# A minibinder against a bacterial DNA-deoxyinosine glycosylase

Let's begin with the surface our binder covers. It belongs to a bacterial DNA-deoxyinosine glycosylase and consists mostly of loops, bordered by short stretches of helix. Hydrophobic side chains lie there among polar groups and a few charges.

Here is the target: MVRKASMSPVGSDDAVLLVLGSLPGEASLAAQRYYAHPRNQFWRLLGDAIGEPLATLDYEERLARLAARRIALWDVVSEATRSGSLDGAIRGATANPLADYVETHGDLRAVAFNGQTAAKIGRRALIGSALTLIDLPSSSPAYTLSYAAKADRWSVLGPLAPSAKSGRMA

And here is our starting binder, 69 residues in three helices: MTEPEEKEEIYQKYELYVIAIDATDNPDDVRTWISELETARRNTTSGLEYKHLSAIIEFGQERLRRLLQ

Every structure and outcome we discuss is computed rather than measured, so real binding may differ. We compare each mutant with the parent sequence, meaning the best design so far. Substitutions are always in the binder.

## 1. Y11I

Within the binder, Y11I sharply decreases predicted affinity. This helix 1 tyrosine lies against the target's Y143, T144 and L145, hydrogen bonding to T144 and the L145 backbone. With isoleucine, the binder cannot be placed reliably, perhaps because a short, branched side chain offers neither ring nor hydroxyl. We keep tyrosine.

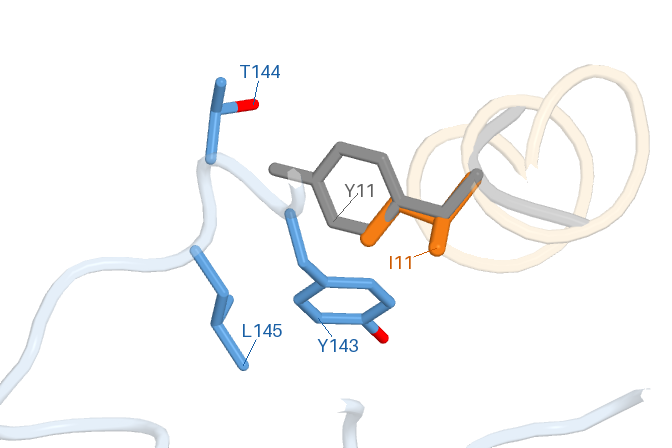
Y11I laid onto the parent's pose near target Y143, T144 and L145, with the old side chain gray, the new one orange and target residues blue. The close-ups each come from a single predicted structure, whose polar contacts are dashed; only those that persist from model to model count as bonds in the text.

## 2. E15N and A23E

The predicted effect of E15N with A23E is much weaker binding. In helix 1, E15 hydrogen bonds to the target's Q116 and T117, while the binder's A23 grazes target residues L23 to E26. The mutant has no dependable binding arrangement, and this pair alone cannot tell us which substitution is responsible. Neither is kept.

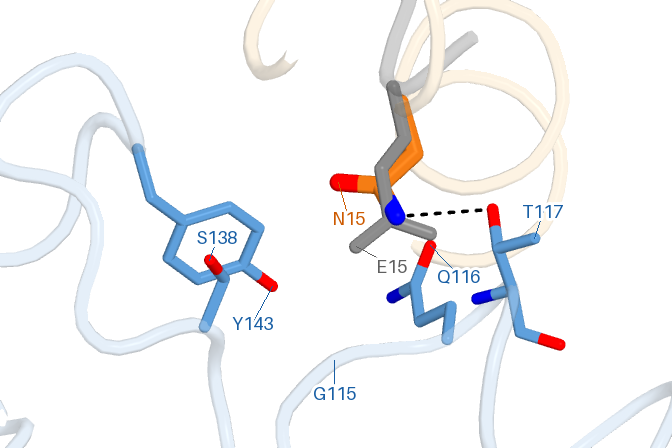
E15N beside target G115, Q116 and T117.

## 3. A55S

Carrying A55S, the binder is expected to bind about as before. The helix 3 alanine only brushes the target's A142 and T144, whereas serine hydrogen bonds to the A142 backbone. That bond may simply repay the cost of taking a hydroxyl out of water. The parent sequence stands.

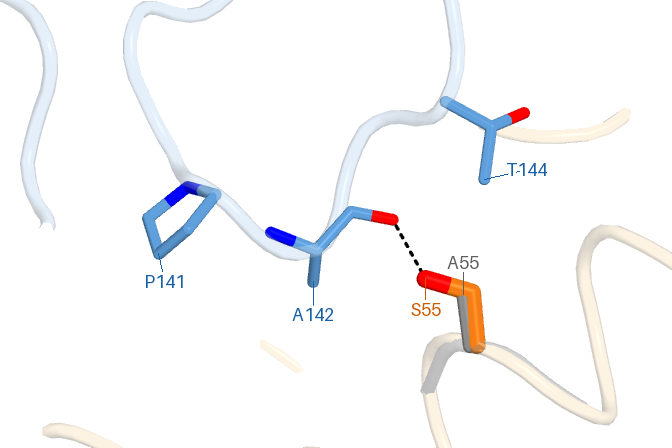
A55S near target P141, A142 and T144.

## 4. I19M and R63E

With I19M and R63E, modelled binding appears essentially unaffected. In helix 1, methionine keeps isoleucine's contacts with target L23 and T117 and also reaches S22 and I90. In helix 3, position 63 trades a salt bridge to target E26 for a hydrogen bond to target H37. Elsewhere, binder E62 settles against target R39, and binder Q12 leaves target Q116. Gains and losses may cancel, or both substitutions may matter little. We keep neither.

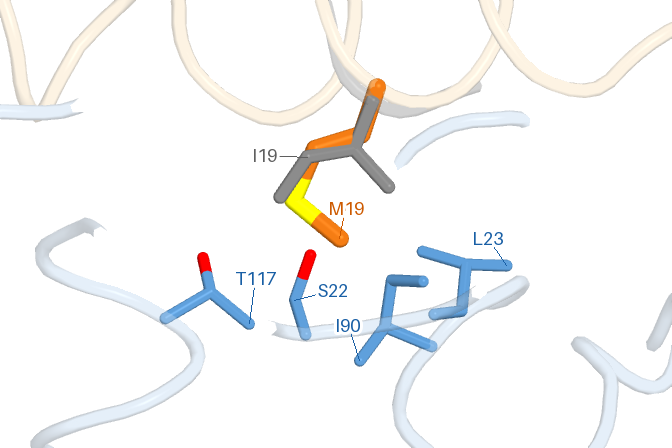
I19M among target S22, L23, I90 and T117.

## 5. E15Q

After E15Q, predicted binding deteriorates severely. E15 sits against target G115 and hydrogen bonds to the backbone of Q116 and T117 and to the T117 side chain. Glutamine is nearly the same size, yet gives no convincing complex. These target residues begin a helix, where exposed backbone NH groups welcome a negative charge, so charge is probably what is missing. Glutamate stays.

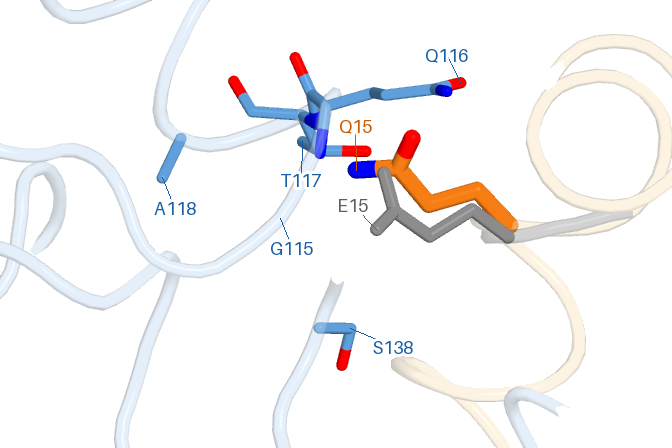
E15Q laid onto the parent's pose near target G115, Q116 and T117.

## 6. D25S

For D25S, the prediction is improved binding. This loop aspartate makes only glancing contact with the target's R3, and serine has no steady partner on the target. The contacts do not explain the gain. D25S enters the parent sequence.

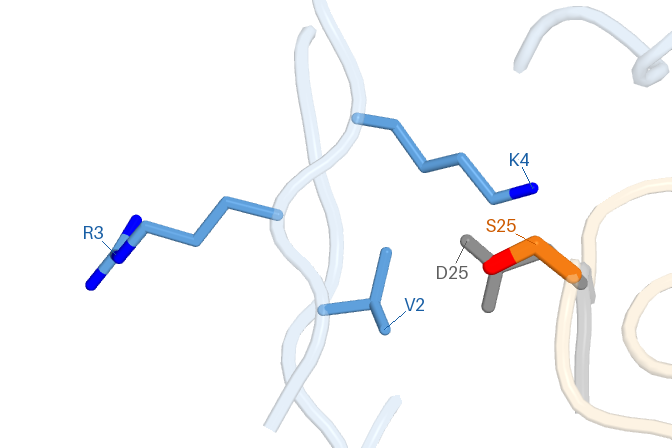
D25S near target V2, R3 and K4.

## 7. E8N

The E8N substitution lowers the binder's computed affinity. From helix 1, E8 forms a salt bridge with target R153 and a hydrogen bond to target Q116. Neutral asparagine loses both and merely skims Q116. Binder H52 gains a hydrogen bond to target T144, apparently too little to replace the charge pair. We retain E8.

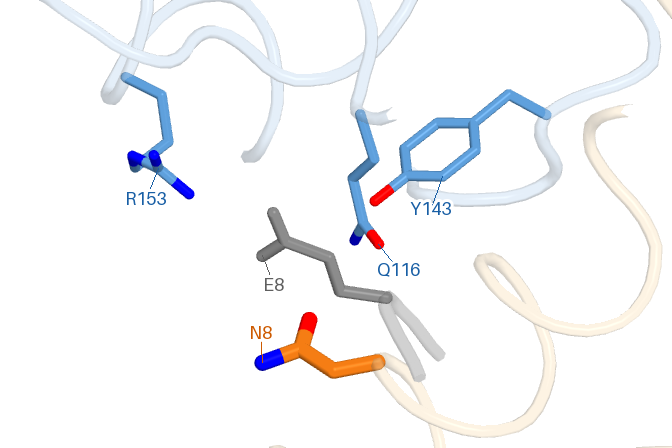
E8N with target Q116, Y143 and R153.

## 8. Y11R

The expected effect of Y11R is that binding gets far weaker. In the current parent sequence, Y11 rests against target S138 and Y143 and hydrogen bonds to S138. With arginine, no trustworthy placement emerges. Taken with isoleucine, this suggests that neither hydrophobicity nor a long hydrogen bond donor can replace the tyrosine ring and its hydroxyl. The mutant is dropped.

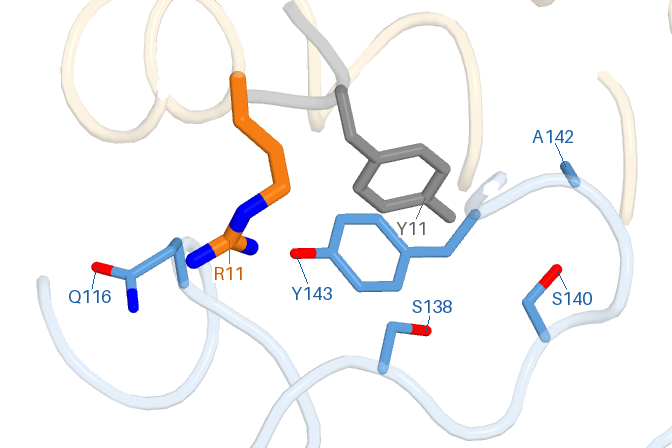
Y11R near target S138, S140 and Y143.

## 9. D29N and F59R

Given D29N and F59R, the binder is predicted to bind much less readily. D29, in helix 2, scarcely reaches target R82, while F59, in helix 3, covers target P141 and A142. The mutant's position on the target is uncertain. Putting a charge on that nonpolar patch is a plausible cause, but neither substitution is tested alone. Both are discarded.

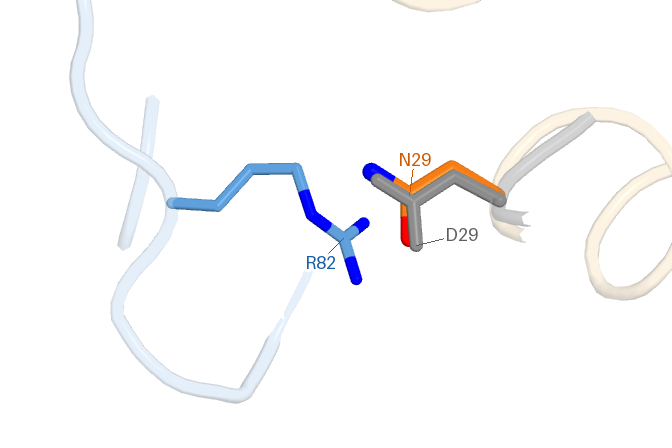
D29N laid onto the parent's pose beside target R82.

## 10. K7E

In the presence of K7E, computed binding appears greatly enhanced. Lysine and glutamate both lean on target L145 from helix 1, and binder H52 shifts its hydrogen bond from the target's A142 backbone to T144. Those small changes hardly explain so large a gain, though a negative charge may suit the region around target R153. We carry K7E forward alongside D25S.

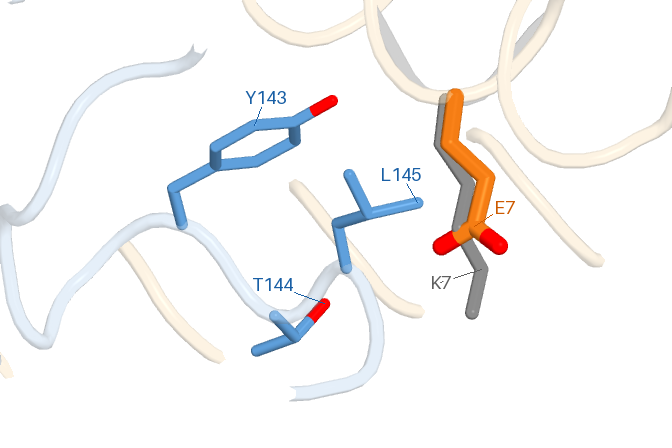
K7E near target Y143, T144 and L145.

## 11. E15N

After E15N alone, modelled binding deteriorates drastically. Glutamate's hydrogen bonds to target Q116 and T117 give way to a complex that cannot be predicted with confidence. Asparagine is shorter and uncharged, which fits our reading of glutamine, and it does this damage without A23E. The parent sequence is unchanged.

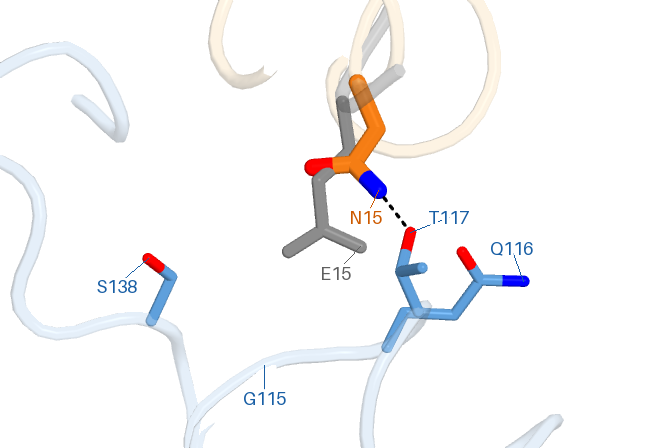
E15N with target G115, Q116, T117 and S138.

## 12. E8D

For E8D, the prediction is roughly unaltered binding. Aspartate preserves the salt bridge to target R153, while the hydrogen bonds to target Q116 and Y143 rearrange. Compare the similarly sized asparagine: charge seems to matter more here than length. With no clear gain, we stay with glutamate.

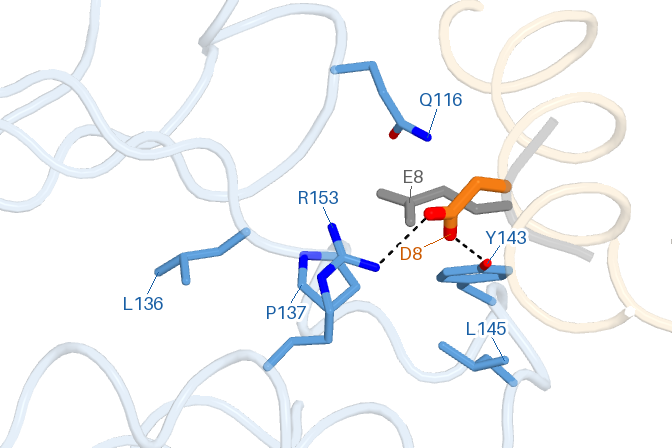
E8D near target Q116, Y143 and R153.

## 13. E8P and L16E

Together, E8P and L16E greatly decrease predicted affinity. Proline loses position 8's salt bridge and hydrogen bonds, and may distort helix 1. Further along that helix, L16 lies against target L86 and I90, whereas glutamate keeps only I90 and brings charge to a hydrophobic patch. Other contacts shift too, with binder F59 leaving target P141. We cannot divide the blame, and neither substitution is kept.

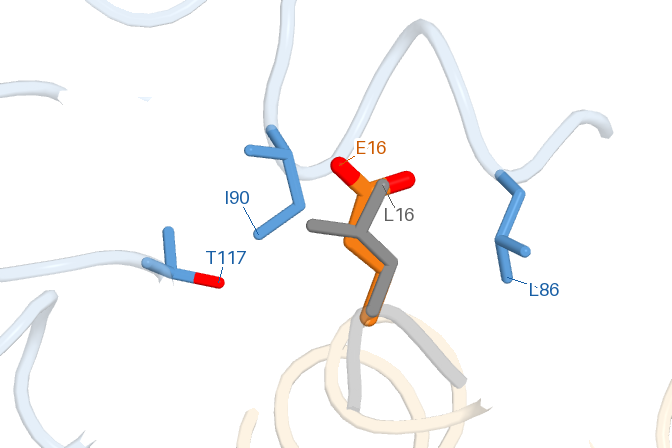
L16E beside target L86, I90 and T117.

## 14. E15Y

The predicted result of E15Y is far weaker binding. Where glutamate bonds to target Q116 and T117, tyrosine leaves the binder without a reliable fit. Bulk may contribute, but what every replacement here shares is the loss of the carboxylate. E15 remains.

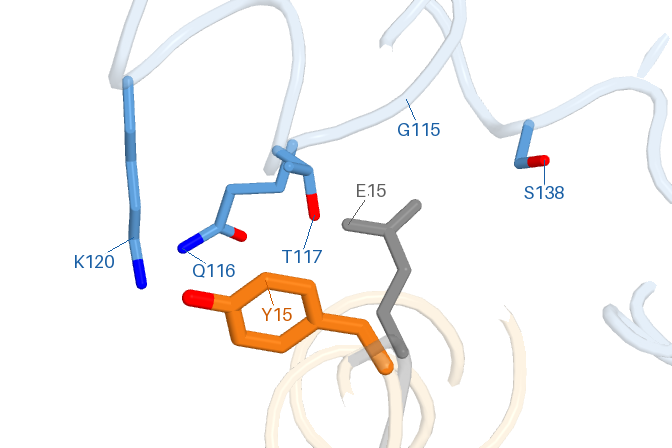
E15Y near target G115, Q116, T117 and K120.

## 15. A23E

Bearing A23E alone, the binder is expected to bind far less readily. Alanine sits at the fringe of target residues L23 to E26, and glutamate only brushes target L23, P24 and A80. Such light contacts explain little, though a larger, charged group may be hard to accommodate there. We keep alanine.

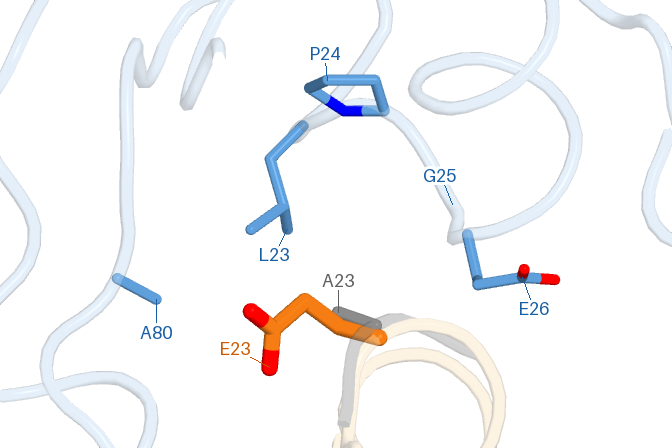
A23E near target L23, P24, G25, E26 and A80.

## 16. Q12N and H52Q

With Q12N and H52Q present, predicted binding appears enhanced. In helix 1, N12 touches target Q116 as glutamine does. In helix 3, Q52 retains histidine's contacts with target Y143 and T144 and adds hydrogen bonds to the backbone of A142 and T144. Elsewhere, binder K51 meets target T144 and binder R66 pairs with target E26, while the binder's E8 backbone loses its bond to target Y143. A flexible amide plausibly suits this target loop, but the credit belongs to the pair. Both are carried forward.

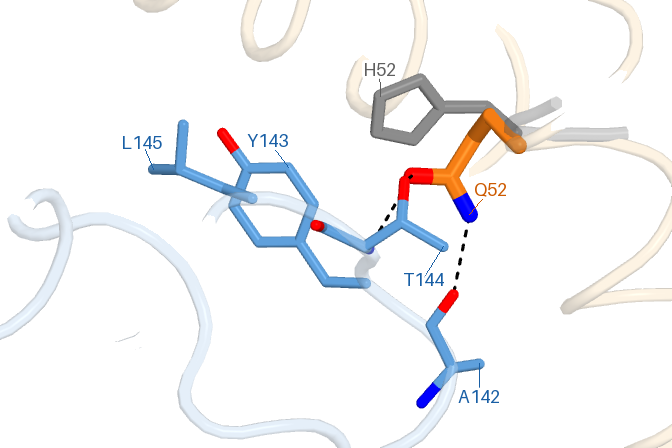
H52Q with target A142, Y143, T144 and L145.

## What this target wants

The best design of the series carries K7E, Q12N, D25S and H52Q. Its interface is modelled with confidence, and its predicted binding is far better than the starting binder's.

Here is its sequence: MTEPEEEEEIYNKYELYVIAIDATSNPDDVRTWISELETARRNTTSGLEYKQLSAIIEFGQERLRRLLQ

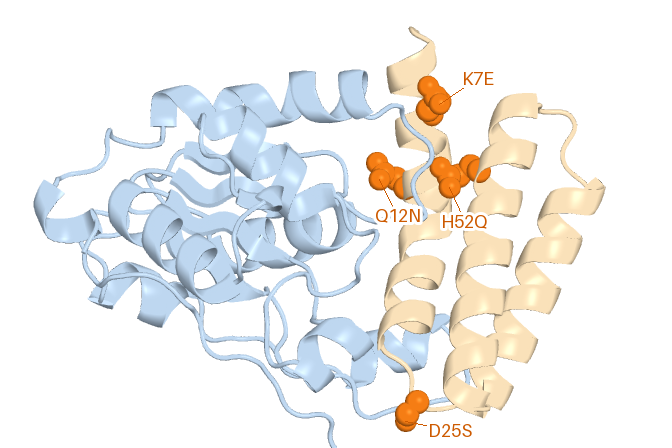
The whole final complex, with the target pale blue, the binder pale orange and side chains that differ from the start as orange spheres.

So what do the predictions favor? On binder helix 1, they favor glutamate at 15, facing the target backbone at Q116 and T117, tyrosine at 11 against target Y143, and an acid of either length at 8 for target R153. They strongly prefer glutamate to lysine at binder position 7, and prefer serine to aspartate in the loop at 25.

The best model also keeps hydrophobic side chains on nonpolar patches, with binder L16 on target L86 and I90, and binder F59 on target P141 and A142. Its Q52, introduced with N12, bonds to the target's loop backbone. These positions were changed only in pairs, so that advice is softer.

Finally, the predictions argue against neutral replacements at binder positions 8 and 15, isoleucine or arginine at 11, glutamate at 23 and, more tentatively, charges at 16 and 59.